# Design review: a nanobody against Alloalcanivorax Immunity protein 10

Target, Immunity protein 10 from Alloalcanivorax (possibly one domain): MNATRVTFHARSVVLDHPEGFCYLLGFADDPENPERYLVLQRDFEALEAVEEAPGYYLEWCDPEHGGWGGVDTVTQTADALTLTFEAAVGEMLGLRCLTITFDAGGVDDATLSARLERMFRDCGVRLSLL

Starting nanobody, numbered sequentially rather than by an antibody scheme: QVQLVESGGGLVQAGGSLRLSCAASGFISRANIMHWYRQAPGKEREWVAAISLASGRTHYADSVKGRFTISRDNAKNTVYLQMNSLKPEDTAVYYCNVNDFRFTGESTDYWGQGTQVTVSA

All structures and outcomes here are computational predictions of the binding interface, not measurements.

## Step 1: Arg30Trp and Ala54Ile

In the binder's CDR1, Arg30 rests against target Tyr57 and Pro63, and its backbone hydrogen-bonds to target Glu59. CDR2's Ala54 touches target Tyr57 and Trp68. The predicted effect of both changes, judged against the starting design, is reduced binding.

Trp30 shifts to target Tyr37 and Val39, giving up the hydrogen bond, while Ile54 adds target Gln41. The lost bond may matter, but either change could be responsible.

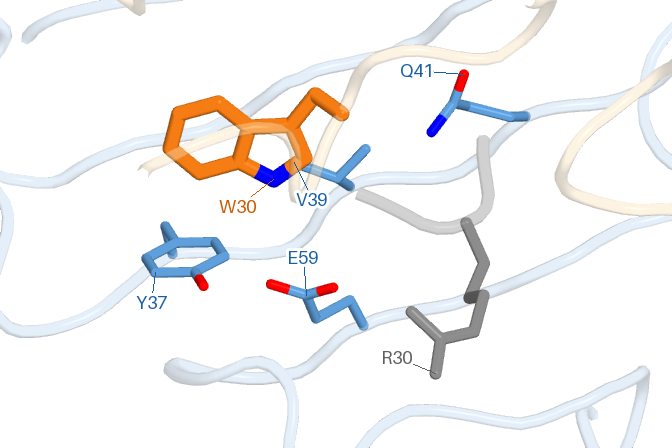
Arg30Trp near target Tyr37, Val39, Gln41 and Glu59, with the old binder overlaid on the new pose (old side chain gray, new orange, target blue). Throughout, dashed lines are the polar contacts of just the one model drawn; only those that persist from model to model count as bonds in the text.

## Step 2: Phe101Tyr

CDR3's Phe101 lies against target Pro18 and Leu24. Our model suggests that tyrosine leaves recognition essentially unaffected, so phenylalanine stays.

Tyr101 keeps target Pro18 and exchanges Leu24 for His17 and Glu19, apparently an even trade of nonpolar for polar neighbors.

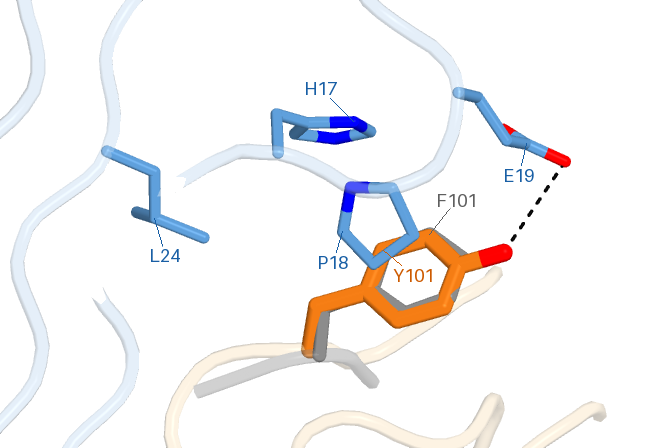
Phe101Tyr with target His17, Pro18, Glu19 and Leu24.

## Step 3: Ile28Leu and Glu106Arg

CDR1's Ile28 grazes target Pro63, and CDR3's Glu106 has no lasting partner. Predicted affinity increases over the starting design, and both changes are carried forward.

Neither new residue gains a contact, though binder Ala31 forms a backbone hydrogen bond to target His17. Replacing a negative charge with a positive one may suit this acidic target.

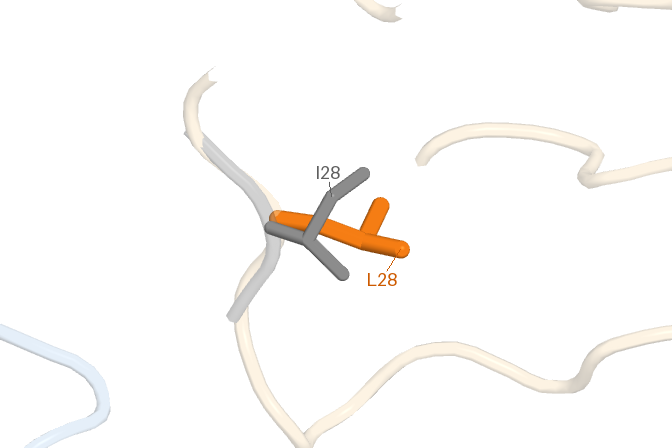
Ile28Leu, with no target residue close enough to draw.

## Step 4: Phe27His and Leu28Ile

CDR1's Phe27 sits against target Tyr37 and Pro63, and Leu28 brushes the same proline. With both changes, the complex is likely about as tight as with the best design so far, which stands.

His27 loses both contacts, and Ile28 remains peripheral. The contacts do not explain why this costs so little.

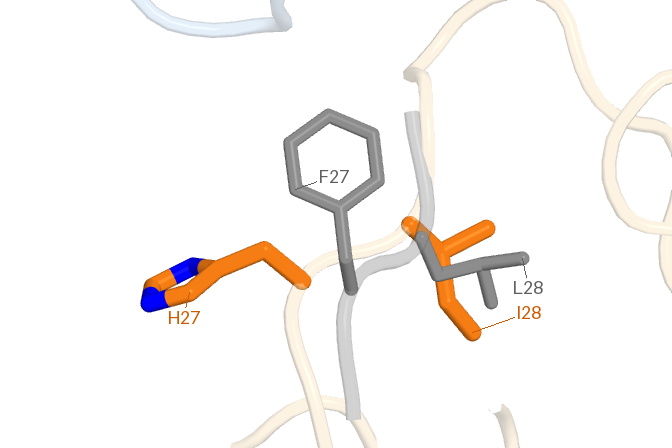
Phe27His and Leu28Ile, with the old binder overlaid on the new pose and no target residue close enough to draw.

## Step 5: Gly105Ser

CDR3's Gly105 just reaches target Val14. The computed effect of serine on binding is neutral, and glycine stays.

Ser105 finds no consistent partner. Packing gained by binder Ala31 and Ile33 may offset losses at Phe101 and Phe103.

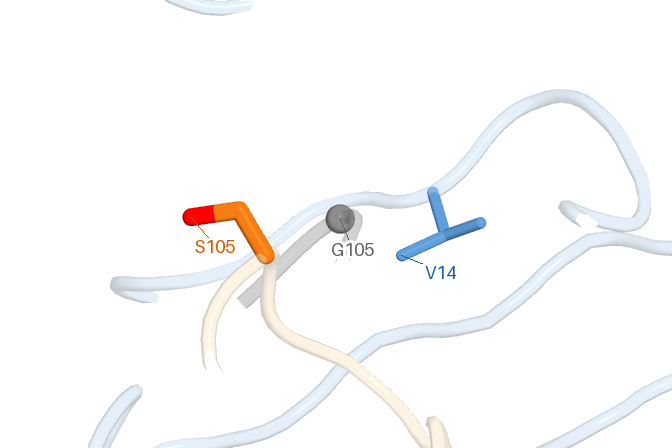
Gly105Ser beside target Val14.

## Step 6: Asn99Ser and Phe101Tyr

CDR3's Asn99 skims target Glu19, while Phe101 now touches target Val14, Pro18 and Leu24. Our model suggests that the pair hinders recognition, and it is dropped.

Ser99 stays marginal. Tyr101 hydrogen-bonds to target Glu19 but leaves Val14 and Leu24. Since tyrosine alone was neutral, suspicion falls on Ser99 or the combination, although the background has also changed.

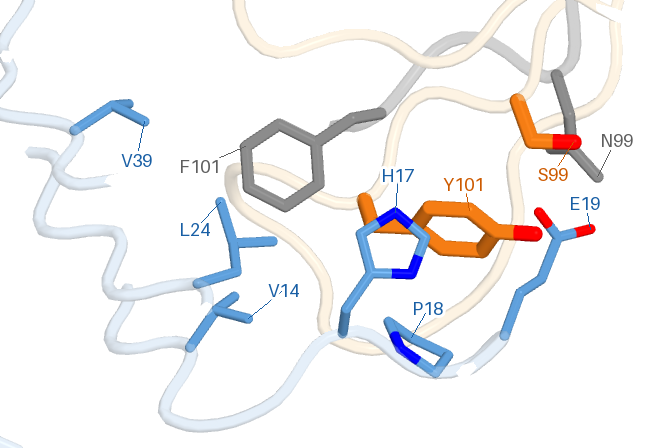
Phe101Tyr and Asn99Ser with target Val14, His17, Pro18, Glu19, Leu24 and Val39.

## Step 7: Ser29Lys

CDR1's Ser29 hydrogen-bonds to target Glu59. With lysine, predicted affinity decreases relative to the best design so far, so serine stays.

Lys29 only grazes target Tyr37, Glu59 and Pro63, and binder Arg30 loses a salt bridge to target Glu64. A long, flexible cation seems a poor substitute for a well-placed hydroxyl, even beside an acid.

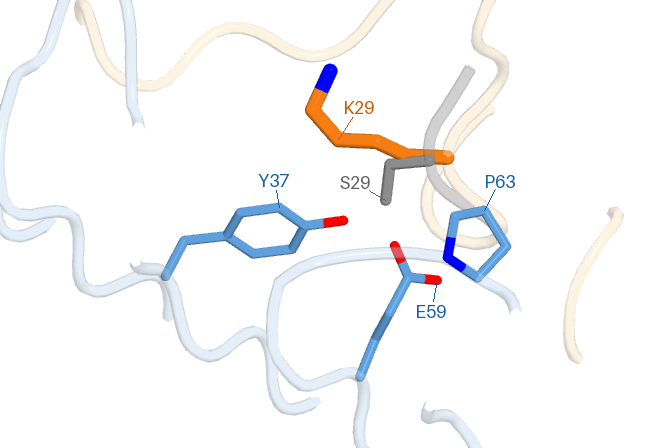
Ser29Lys with target Tyr37, Glu59 and Pro63.

## Step 8: Ala54His

Binder Ala54 currently touches target Tyr57. The complex bearing histidine is likely much looser, and alanine is retained.

His54 contacts target Tyr57 and Trp68 and hydrogen-bonds to Gln41, but binder Ser52 loses its own bond to that glutamine. The ring probably crowds the site despite its added contacts.

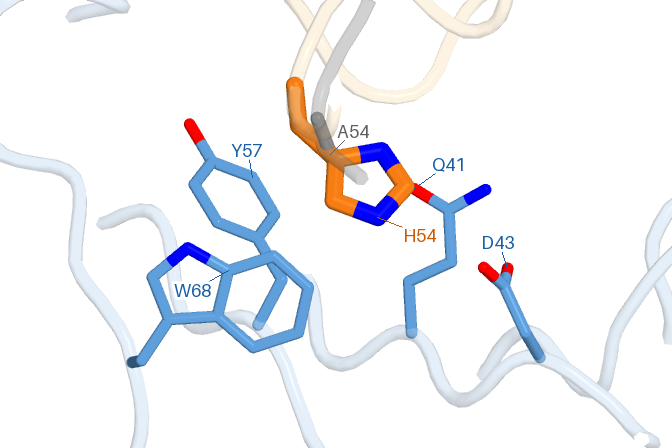
Ala54His with target Gln41, Asp43, Tyr57 and Trp68.

## Step 9: Ser29Ala

This change removes the binder hydroxyl that bonds to target Glu59. The predicted effect is a large reduction in binding, and it is discarded.

Ala29 makes only glancing contacts, and salt bridges to target Glu64 and Asp43 disappear. With both a longer and a smaller residue faring worse, serine's hydrogen bond looks like an anchor.

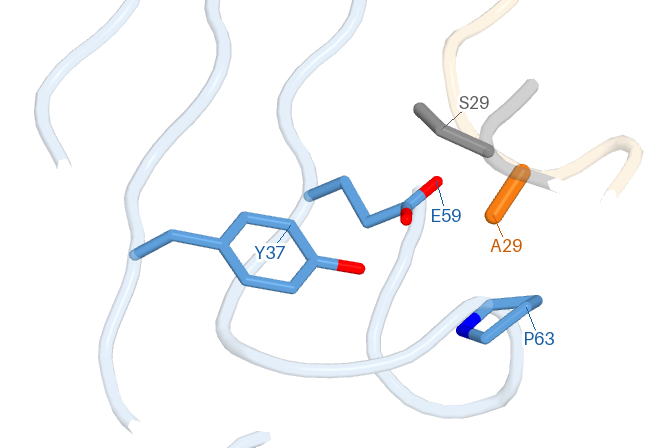
Ser29Ala with target Tyr37, Glu59 and Pro63.

## Step 10: Arg30Val and Asn99Thr

Binder Arg30 engages target Tyr57, Glu59, Pro63 and Glu64, whereas Asn99 hardly reaches target Glu19. Our model suggests that these changes strongly hinder recognition, so neither is kept.

Val30 retains only target Tyr57, and Thr99 has no regular contact. Losing arginine's reach and backbone bond is a plausible cause, though Thr99 may contribute.

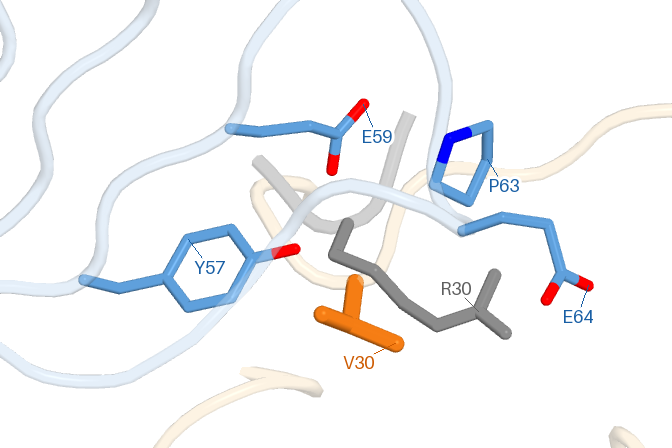
Arg30Val with target Tyr57, Glu59, Pro63 and Glu64.

## Step 11: Ala31Asn and Phe101Tyr

The backbone of binder Ala31 bonds to target His17, and Phe101 covers target Val14, Pro18 and Leu24. Predicted affinity falls sharply with the pair, which is set aside.

Asn31 meets target Val39 and Tyr57 and bonds to Gln41, while Tyr101 keeps only Pro18. The larger residue at 31 may shift the loops, but it is not tested alone.

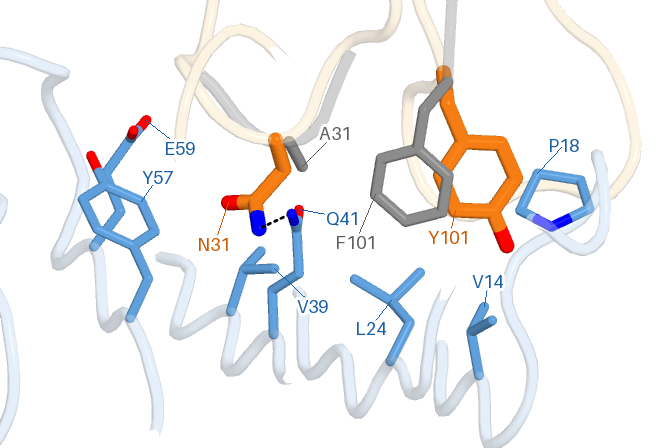
Ala31Asn and Phe101Tyr with target Val14, Pro18, Leu24, Val39, Gln41, Tyr57 and Glu59.

## Step 12: Leu28Tyr and Ile33Arg

In CDR1, Leu28 brushes target Pro63 and Ile33 leans on target Phe21. The resulting complex is likely no different in strength, and the best design so far stands.

Tyr28 makes a backbone hydrogen bond to target Tyr37. Arg33 keeps target Phe21 and adds a salt bridge to Glu19. Packing lost by binder Phe27 and His35 may cancel these gains.

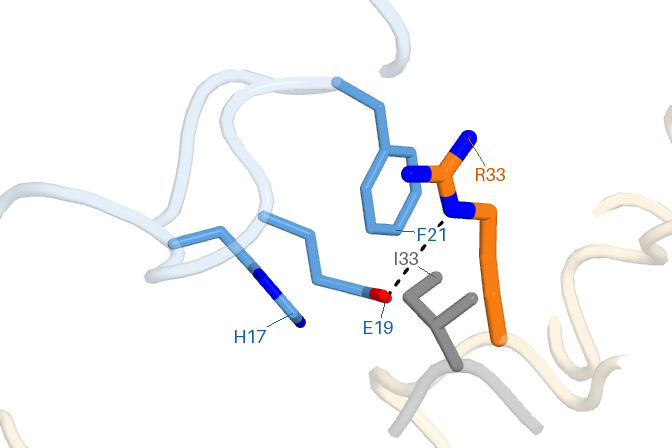
Ile33Arg with target His17, Glu19 and Phe21.

## Step 13: Asp100Pro

CDR3's Asp100 makes no sustained contact with the target. The predicted effect of proline, judged against the best design so far, is improved binding, and it is adopted.

Pro100 has no partner either. Binder Ala31 gains packing on target Val39 and Tyr57, and Phe101 on target Pro34, while polar bonds to His17, Glu19 and Glu64 go. Proline may stiffen the loop, and removing a negative charge may help.

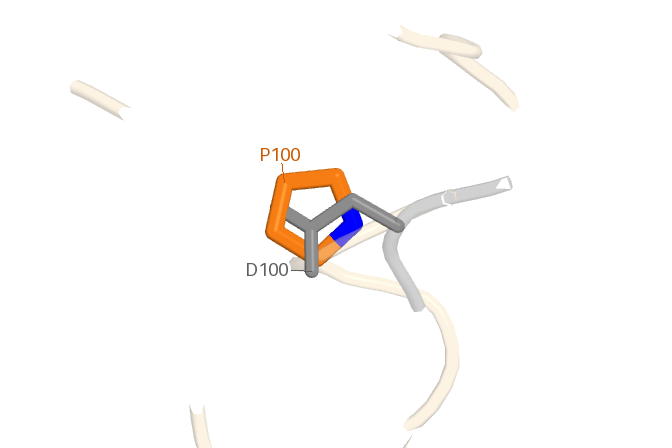
Asp100Pro, with no target residue close enough to draw.

## Step 14: Ile33Arg

Binder Ile33, resting on target Phe21, now changes alone. Our model suggests that this greatly hinders recognition, and isoleucine stays.

The pose is too uncertain to assign contacts. Arginine was tolerated alongside Tyr28 and before Pro100, so its fit probably depends on the surrounding loops.

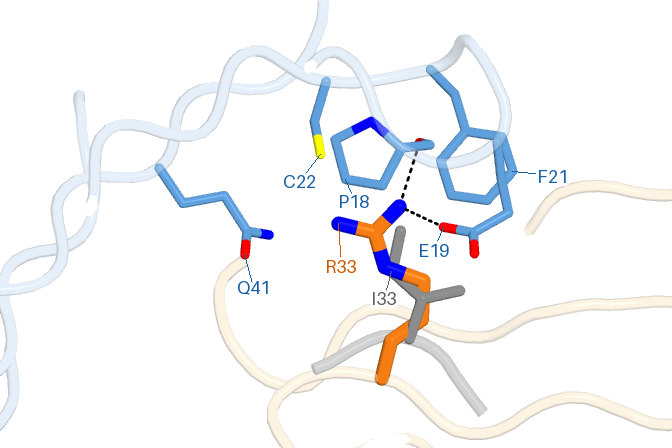
Ile33Arg with target Pro18, Glu19, Phe21, Cys22 and Gln41.

## Step 15: His59Trp and Thr108Glu

CDR2's His59 lies against target Phe21, while CDR3's Thr108 has no stable contact. Predicted affinity rises over the best design so far, and both changes are kept.

Trp59 stays on target Phe21, Glu108 remains unpaired, and binder Arg102 gains target His17. The broader indole ring may cover the phenylalanine better, though the two changes are not separated.

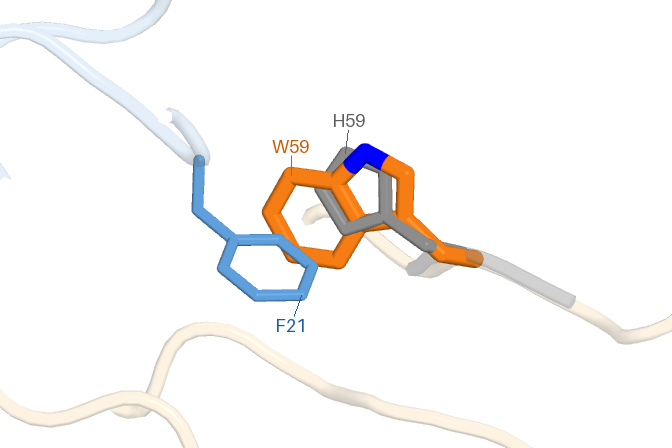
His59Trp beside target Phe21.

## Step 16: Ser29Gln and Phe103Ile

Binder Ser29 bonds to target Glu59, and CDR3's Phe103 lies on target Tyr37 and Val39. The complex bearing both changes is likely far looser, and they are rejected.

Gln29 touches target Tyr37 but lacks the hydrogen bond. Ile103 keeps both partners, although neighboring CDR3 residues lose packing. The result fits the other substitutions at 29, without clearing Ile103.

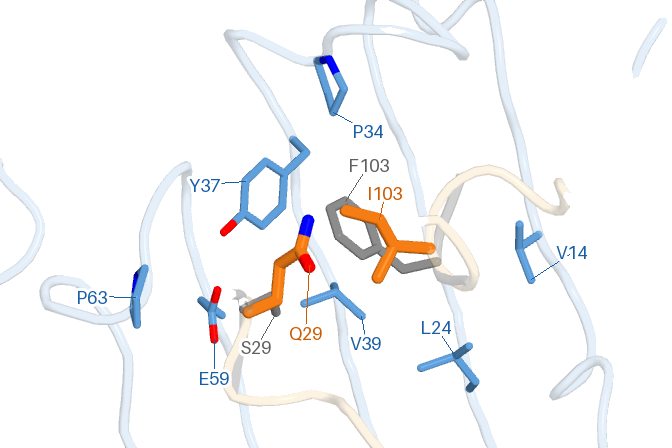
Phe103Ile and Ser29Gln with target Val14, Leu24, Pro34, Tyr37, Val39, Glu59 and Pro63.

## Step 17: Phe27Ile and Arg106Lys

Binder Phe27 touches target Tyr37 and Pro63. Arg106 by now lies against target Pro31 and Glu32, holding the latter through a salt bridge and a hydrogen bond to its backbone. The computed effect of the pair is a large reduction in binding, so both residues stay.

Ile27 keeps only target Pro63, and Lys106 disengages. Because step 4 tolerated losing Phe27's contacts, the loss of arginine's branched bonding group is the likelier, though unproven, cause.

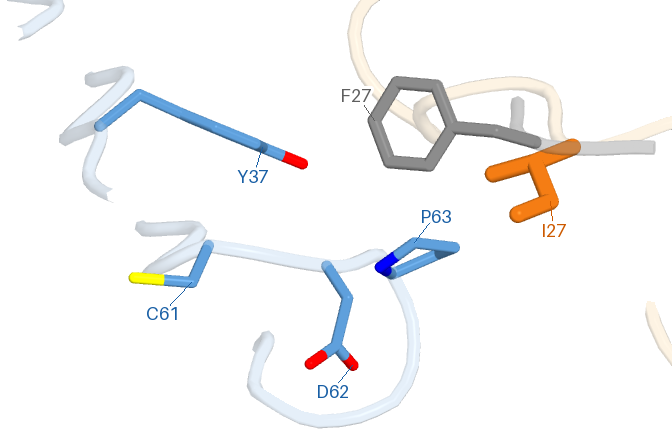
Phe27Ile with target Tyr37, Cys61, Asp62 and Pro63.

## The final design

The best design overall comes from step 15 and carries Ile28Leu, His59Trp, Asp100Pro, Glu106Arg and Thr108Glu. It is predicted to bind far better than the start, with a confidently modelled interface.

Final sequence: QVQLVESGGGLVQAGGSLRLSCAASGFLSRANIMHWYRQAPGKEREWVAAISLASGRTWYADSVKGRFTISRDNAKNTVYLQMNSLKPEDTAVYYCNVNPFRFTGRSEDYWGQGTQVTVSA

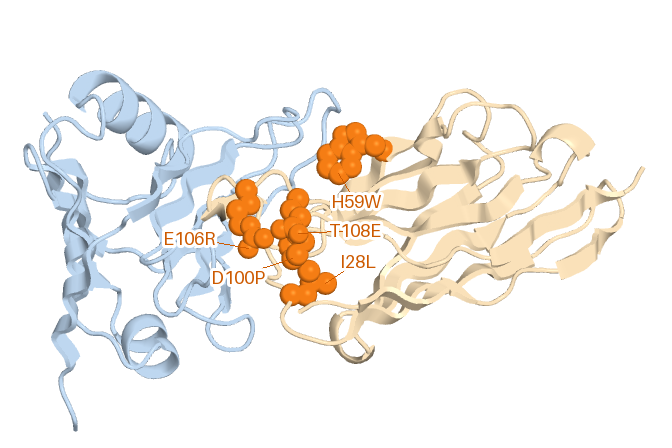
The final complex, with the target pale blue, the binder pale orange and side chains that differ from the start as orange spheres.

## What this target wants

The predictions favor short hydroxyl side chains at the polar anchors: binder Ser29 to target Glu59, most clearly, along with the untested Ser52 to Gln41 and Ser55 to Asp43. Binder Arg30 adds a backbone bond to Glu59, and both pairs that replace it fare worse.

Nonpolar packing supplies much of the rest. Binder Ile33 and Trp59 cover target Phe21, Phe27 and Phe103 meet target Tyr37, and the small Ala31 and Ala54 fit against target Tyr57. In CDR3, the models favor proline at 100, and place Arg102 by target Glu19 and Arg106 by target Glu32.

The predictions argue against replacing Ser29, enlarging 54 and probably 31, or introducing Arg33 alone. Lysine at 106 is suspect, and tyrosine at 101 shows no benefit. A new hydrogen bond or salt bridge does not reliably improve predicted binding, especially when it displaces existing contacts.